Interviewer: What surface does this nanobody cover on its target, the molybdopterin synthase sulfur carrier subunit from an unclassified Chryseobacterium?

Designer: It covers an early loop and the helix after it, part of a neighbouring sheet, and the C-terminal tail. The structures here are predictions, and every verdict on binding is computed from their interfaces, not measured.

Interviewer: Here is the target sequence: MKIKLNYYGKLTEITKKSSEKIDVEEMNVKSLKEKLGELYQSFRDITYQFAENNTMLEDKDVIQSEELDVFPPFSGG

And here is the starting nanobody: EVQLVESGGGLVQPGGSLRLSCAASGSISGIEIMAWYRQAPGKGRELVAGILTPGVTKYADSVKGRFTISRDNAKNTLYLQMNSLRPEDTAVYYCAFDGVDRSSFKVYDYWGQGTLVTVSS

This is the structural model for those sequences.
Amino acid sequence: MKIKLNYYGKLTEITKKSSEKIDVEEMNVKSLKEKLGELYQSFRDITYQFAENNTMLEDKDVIQSEELDVFPPFSGG
Amino acid sequence: EVQLVESGGGLVQPGGSLRLSCAASGSISGIEIMAWYRQAPGKGRELVAGILTPGVTKYADSVKGRFTISRDNAKNTLYLQMNSLRPEDTAVYYCAFDGVDRSSFKVYDYWGQGTLVTVSS
Repeated sequence: MKIKLNYYGKLTEITKKSSEKIDVEEMNVKSLKEKLGELYQSFRDITYQFAENNTMLEDKDVIQSEELDVFPPFSGG
Repeated sequence: EVQLVESGGGLVQPGGSLRLSCAASGSISGIEIMAWYRQAPGKGRELVAGILTPGVTKYADSVKGRFTISRDNAKNTLYLQMNSLRPEDTAVYYCAFDGVDRSSFKVYDYWGQGTLVTVSS
């Protein structure tokens, strides 16, 4: 199953891409975060979030869309 | 050079409201994230609320239901409506804009100088 991820802000420095399609075994946030941590080690150490149709997803959520926005942690000064 | 300028801070009683504004002094392109942070005396800076293009919002748990972040359509002004203020909301509030040059993936950010909010009876 494939999900298109759109990267924003600091995440684009890590990925060097504006977007990519990712293969996942399960359509849920937890599985997707595990996959991203395998692809990019830096994602294991940062608190980023997914949004689906302009709604932020929580770690327990199921993904219902084939496209998500990925937002970095906000700068904390 | 672009500068961010906050306004709207001040002294207010518990339960009161304030509206903060943040304006950019010039044209900014590539801005993807706009946020308010706050720093109470002796504490670290913490996120209060953020708005991400195209309009996704995020709030710190401590302000959910009381604060509302918004921006105008011209993308040069960010707002924070603060209702039901509490003494623990006392802090210097900063706005910040984060952007990306999508041709190089170089990240840049802008910070305001801060506006003081004091909540006390």

We number each chain sequentially, without an antibody numbering scheme. How do the two meet?

Designer: The binder's CDR1 lies against the target's Y8, G9, P72 and F74. CDR2 covers the target's Q49, N54, M56 and F71, while CDR3 runs along G9, T12, E13 and K16 to S18. Framework residues meet the target's tail at F74 to G76. Each design mutates the baseline, meaning the best binder so far, and is compared with it.

Interviewer: What does L52F do in CDR2?

Designer: It is predicted to be harmful. The binder's leucine rests against the target's M56, F71 and F74, and with phenylalanine the complex cannot be modelled reliably. An aromatic ring may look natural beside those hydrophobic residues, but it is probably too bulky and rigid for the space. Leucine stays.

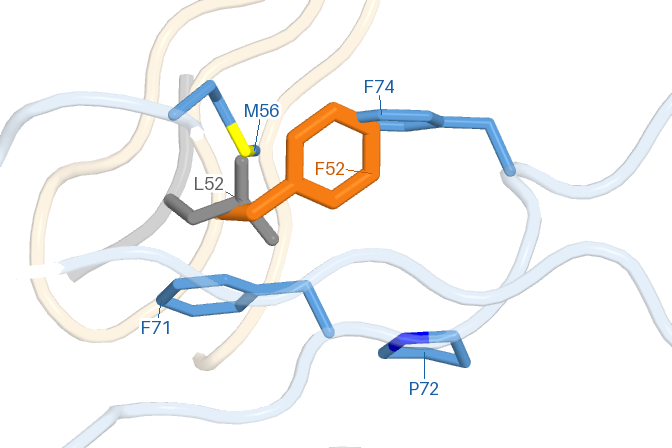
L52F, laid onto the earlier pose near the target's M56, F71, P72 and F74, with the old side chain gray, the new one orange and target residues blue. Each close-up shows one of several predicted models, with close polar atoms joined by dashes; only those that persist from model to model count as bonds in the text.

Interviewer: And next door, T53S?

Designer: That is predicted to be harmless, with no real gain. The binder's threonine only grazes the target's Y8 and F71, while serine sits against Y8. Both are small hydroxyl residues, and the missing methyl seems to matter little. The baseline keeps threonine.

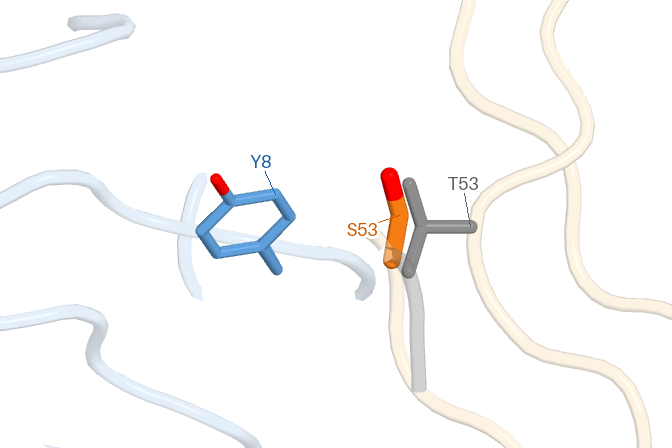
T53S beside the target's Y8.

Interviewer: How does V107T fare in CDR3?

Designer: This mutation is predicted to be helpful. The binder's valine touches the target's E13 and hydrogen-bonds to it through its own backbone. Threonine keeps both contacts, adds another hydrogen bond to E13 and lies against the target's K10. It has nearly valine's shape but carries a hydroxyl, which probably suits this charged helix face. Although the binder's Y37 loses a hydrogen bond to the backbone of the target's S75, this design becomes the baseline.

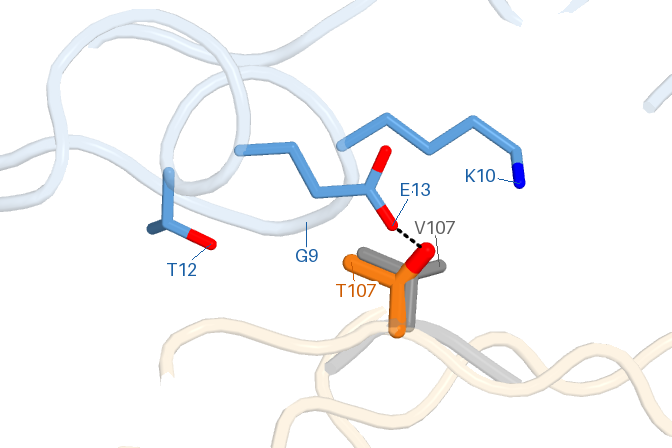
V107T with the target's G9, K10, T12 and E13.

Interviewer: What about P54S in the binder's CDR2?

Designer: The prediction is essentially unchanged. Proline brushes the target's Y8, N54 and D69, and serine brushes N54, D69 and F71. Neither engages firmly in these models, which may explain the tie. Proline remains.

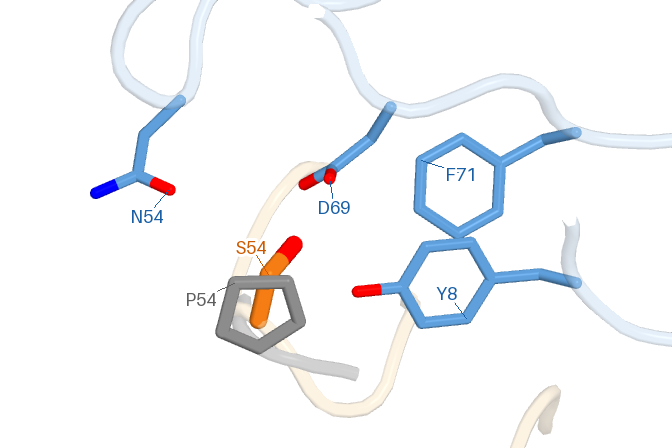
P54S near the target's Y8, N54, D69 and F71.

Interviewer: Back in CDR3, what comes of F105Y?

Designer: It is predicted to be harmless but no better. Either ring lies on the target's T12, K16 and K17, and tyrosine adds hydrogen bonds to the target's S18, including its backbone. Elsewhere, the binder's V56 loses contact with the target's A51. Exposed hydrogen bonds compete with water, which may be why these bring no net benefit. We keep phenylalanine.

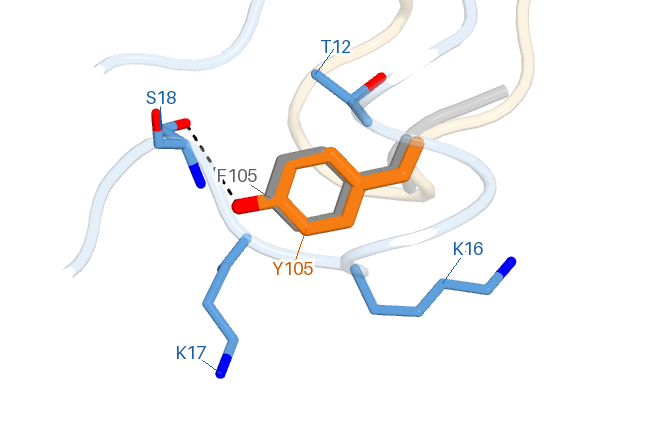
F105Y with the target's T12, K16, K17 and S18.

Interviewer: What happens with E32W/K58L, in CDR1 and CDR2?

Designer: Together they are predicted to be very harmful. In the baseline, the binder's E32 lies against the target's Y8 and hydrogen-bonds to the G9 backbone, while its K58 hydrogen-bonds to the target's Q49 and touches F74. The mutant has no trustworthy pose. Replacing both charged side chains with hydrophobic ones plausibly breaks those bonds, but I cannot divide the blame. Neither is kept.

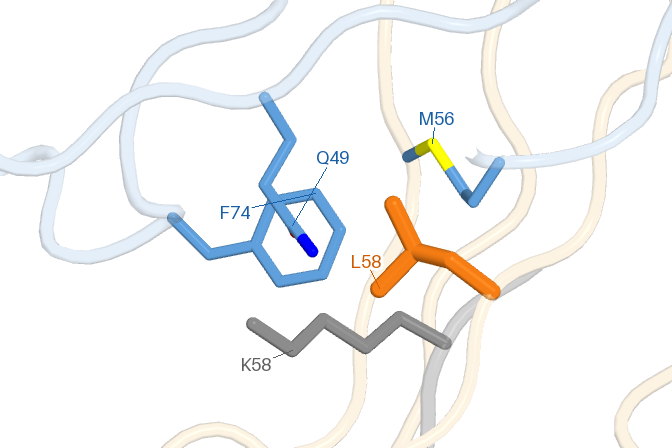
K58L near the target's Q49, M56 and F74.

Interviewer: And A35M/T53M, also in CDR1 and CDR2?

Designer: That pair is predicted to be harmful. The binder's A35 sits against the target's F74, and its T53 just reaches Y8. With two methionines, the model finds no dependable placement. The longer side chains may crowd the interface or the binder's own loops, and either could be responsible. The baseline stands.

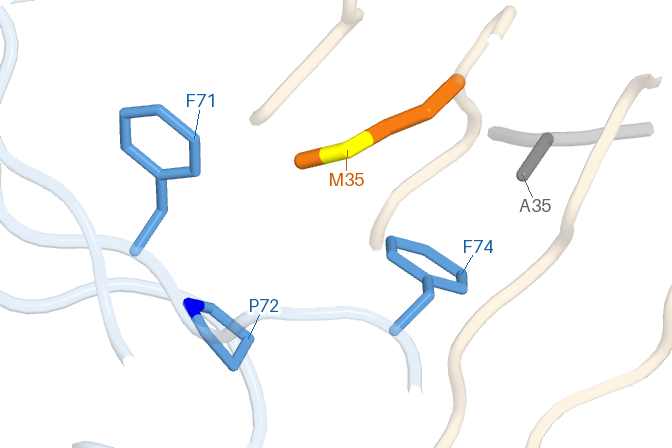
A35M near the target's F71, P72 and F74.

Interviewer: What does D98E do in CDR3?

Designer: It is predicted to be helpful. In the current baseline, the binder's aspartate has no consistent partner on the target. Glutamate lies against the target's G9 and K10, hydrogen-bonds to the K10 backbone and forms a salt bridge with that lysine. The charge is the same, so the extra methylene apparently supplies the reach. E98 joins T107 in the baseline.

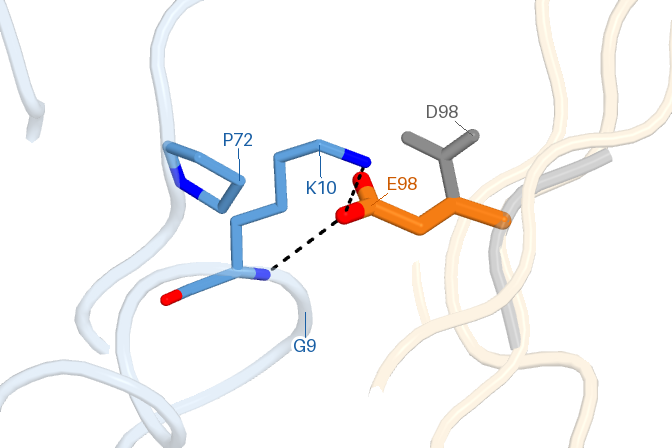
D98E with the target's G9, K10 and P72.

Interviewer: How about T57W/E98D, in CDR2 and CDR3?

Designer: The combination is predicted to be severely harmful, and no credible pose emerges. Returning to aspartate gives up the side chain that reaches the target's K10, while tryptophan replaces a binder threonine that hardly meets the target's M56. The previous baseline has a pose with D98 and differs from this design only at position 57, so the bulky tryptophan is the likely reason the pose disappears. Both are dropped.

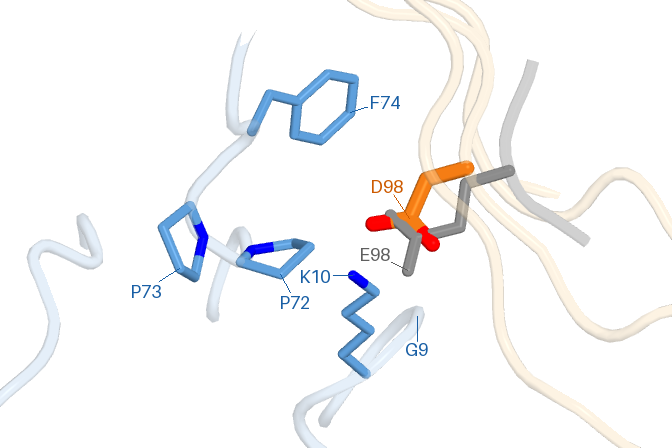
E98D near the target's G9, K10, P72, P73 and F74.

Interviewer: What is the verdict on G50P in CDR2?

Designer: Harmful, according to the prediction. The binder's glycine scarcely touches the target's F74, and proline presses against it, so the contacts alone do not explain the loss. Proline restricts the backbone and removes an amide hydrogen, which may disturb the base of CDR2. Glycine stays.

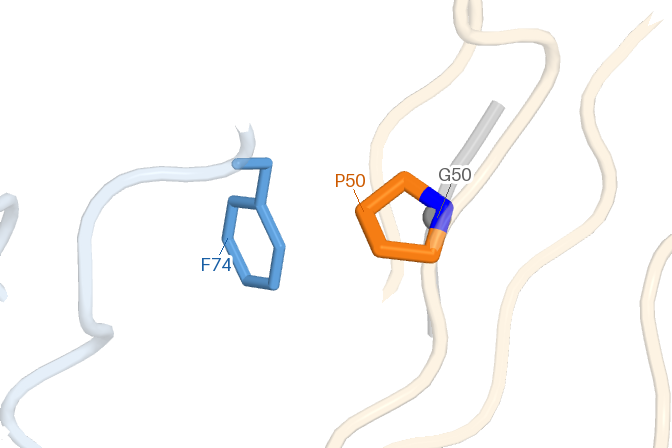
G50P beside the target's F74.

Interviewer: What does P54S do now that the baseline contains E98?

Designer: On this background it is predicted to be harmless, again without improvement. The binder's proline rests on the target's Y8, whereas serine hydrogen-bonds to the target's D69. The binder's V56, K58 and R102 gain contacts with the target's D69, F71 and S18, respectively. Meanwhile, its L52 leaves the target's F74 and its V56 leaves M56. The exchanges appear to cancel, and the baseline is unchanged.

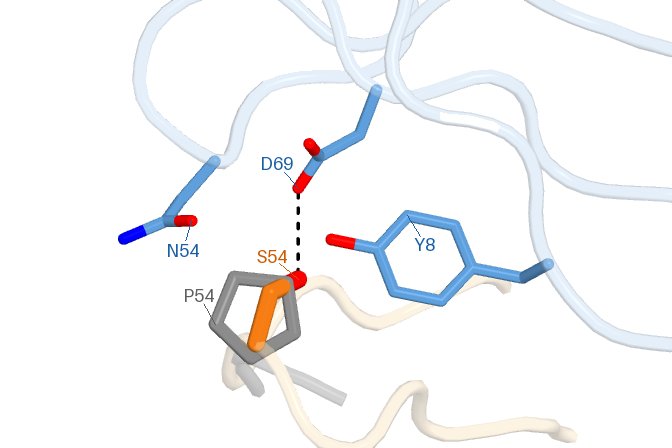
P54S with the target's Y8, N54 and D69.

Interviewer: And G50I in CDR2?

Designer: Isoleucine there is predicted to be harmful. Like glycine, it makes only marginal contact with the target's F74, but the surroundings change: the binder's L47 and L52 lose that ring, while its A96 and E98 pick it up. Taken with proline, this suggests that a side chain at position 50 upsets the fit around F74. We retain glycine.

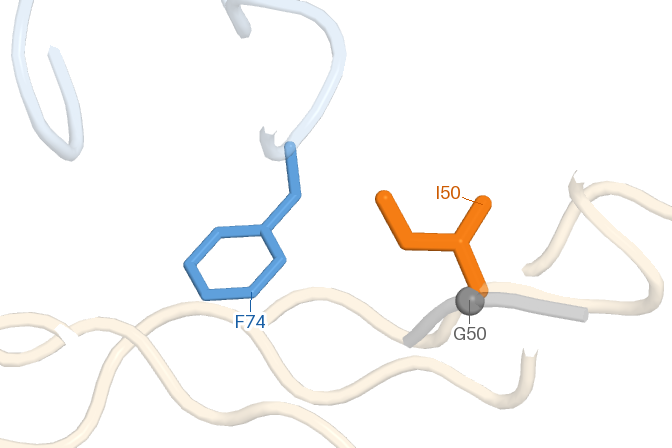
G50I beside the target's F74.

Interviewer: What about E32D/P54S, in CDR1 and CDR2?

Designer: This pair is predicted to be helpful. The binder's E32 hydrogen-bonds to the target's G9 backbone, and the shorter aspartate keeps that bond while nestling against Y8 and G9. Serine preserves proline's contact with Y8 and adds a hydrogen bond to the target's D69. The binder's I33, V56 and K58 gain the target's Y8, D69 and F71, respectively. In exchange, its L52 loses F74, its V56 loses M56, and its R102 loses a bond to the target's Y7 backbone.

P54S alone is neutral on this same baseline, so E32D seems to make the difference, by itself or with the serine, perhaps through a closer fit. Both are carried forward.

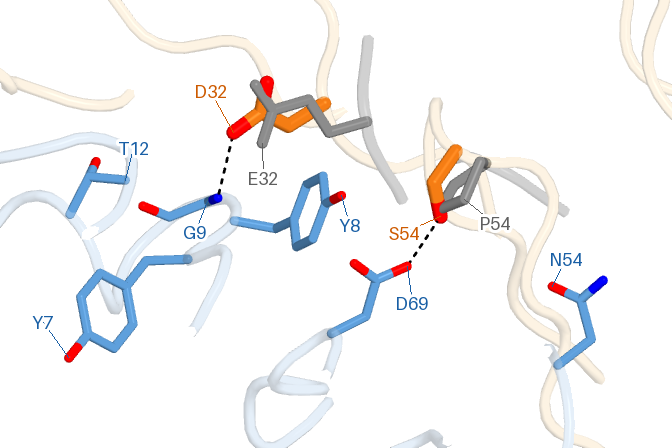
E32D/P54S with the target's Y7, Y8, G9, T12, N54 and D69.

Interviewer: How does S54T/F105L turn out, in CDR2 and CDR3?

Designer: It is predicted to be harmful. The binder's threonine still touches the target's Y8 but lacks serine's hydrogen bond to D69. Leucine meets the target's T12, K16 and K17 as phenylalanine does, though with a smaller surface. The binder's I33 and V56 also lose the target's Y8 and D69, while its V100 gains T12. The lost bond, the lost ring or both could account for the decline, and neither mutation is adopted.

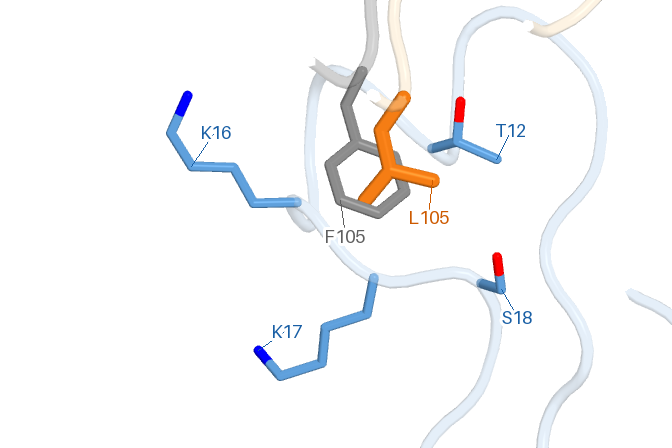
F105L with the target's T12, K16, K17 and S18.

Interviewer: What does T107R do in CDR3?

Designer: Arginine is predicted to be harmful here. It keeps threonine's contacts with the target's G9 and K10 and the backbone bond to E13, but loses the other hydrogen bonds to K10 and E13. The binder's E98 also loses the target's G9 and its bond to the K10 backbone. A positive charge might seem attractive near E13, yet a long cation beside K10 probably disrupts this compact polar network. Threonine stays.

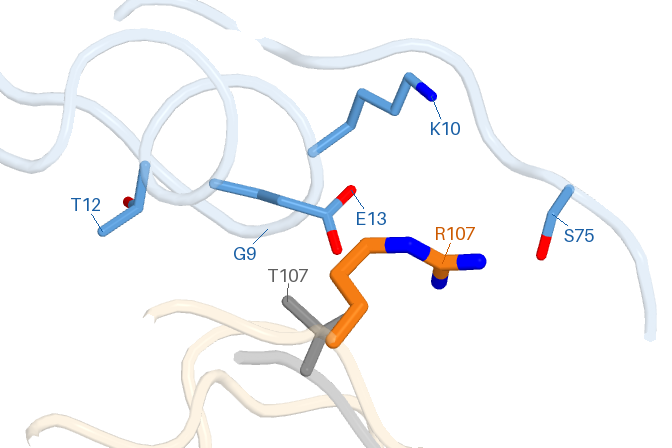
T107R with the target's G9, K10, T12, E13 and S75.

Interviewer: And D32Y in CDR1?

Designer: That is predicted to be very harmful. The binder's aspartate sits against the target's Y8 and G9 and bonds to the G9 backbone. With tyrosine, the pose shifts and the ring lands on the target's F71. The binder's I33 loses the target's Y8 and P72, and its L52 loses Y8 too. A large aromatic probably cannot fit where the small acid does, which is consistent with the earlier tryptophan design. Aspartate stays.

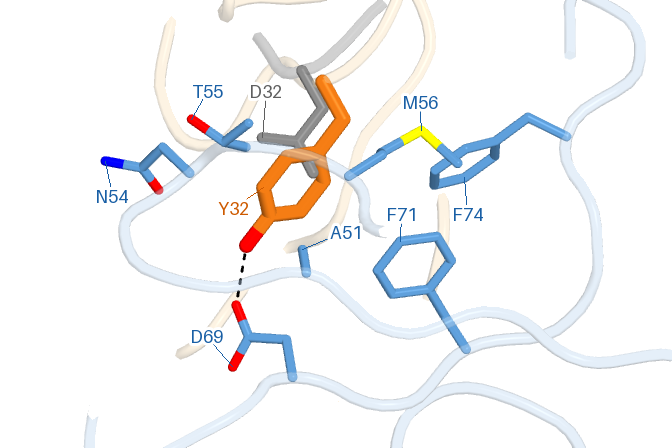
D32Y, with the old binder laid onto the new pose, near the target's A51, N54, M56, D69, F71 and F74.

Interviewer: Which design is best overall?

Designer: The one carrying E32D/P54S/D98E/V107T. It is predicted to be far better than the start, though confidence in its interface is only moderate.

Its sequence is: EVQLVESGGGLVQPGGSLRLSCAASGSISGIDIMAWYRQAPGKGRELVAGILTSGVTKYADSVKGRFTISRDNAKNTLYLQMNSLRPEDTAVYYCAFEGVDRSSFKTYDYWGQGTLVTVSS

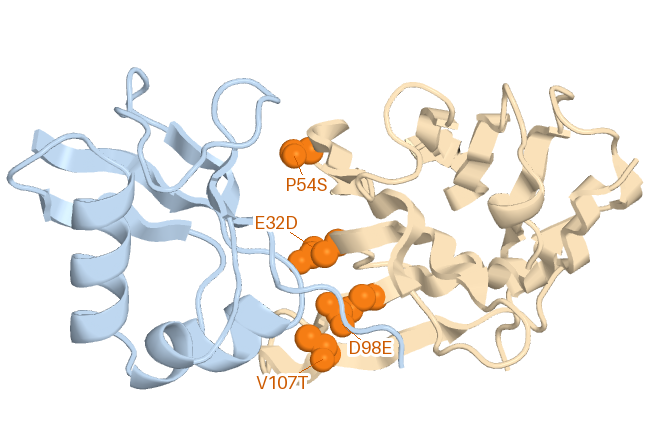
The final complex, with the target pale blue, the binder pale orange and side chains that differ from the start as orange spheres.

Interviewer: So what does this target want from a binder?

Designer: The predictions favor precisely sized polar residues around the target's Y8 to E13. On the binder, that means a short acid at 32 for the target's G9 backbone, a longer acid at 98 to reach K10, and threonine at 107 to bond with K10 and E13. The binder's D109 adds another salt bridge to K10.

Against the target's Y8, F71 and F74, the models retain the binder's aliphatic I33, L47 and L52, with glycine at 50. Phenylalanine and tyrosine serve equally at binder position 105, and threonine and serine at 53. Serine at 54 can bond to the target's D69, although it brings no predicted gain alone.

The predictions argue against aromatics at binder positions 32 and 52, tryptophan at 57, proline or isoleucine at 50, and arginine at 107. Overall, they favor small adjustments of reach and hydrogen bonding over added bulk.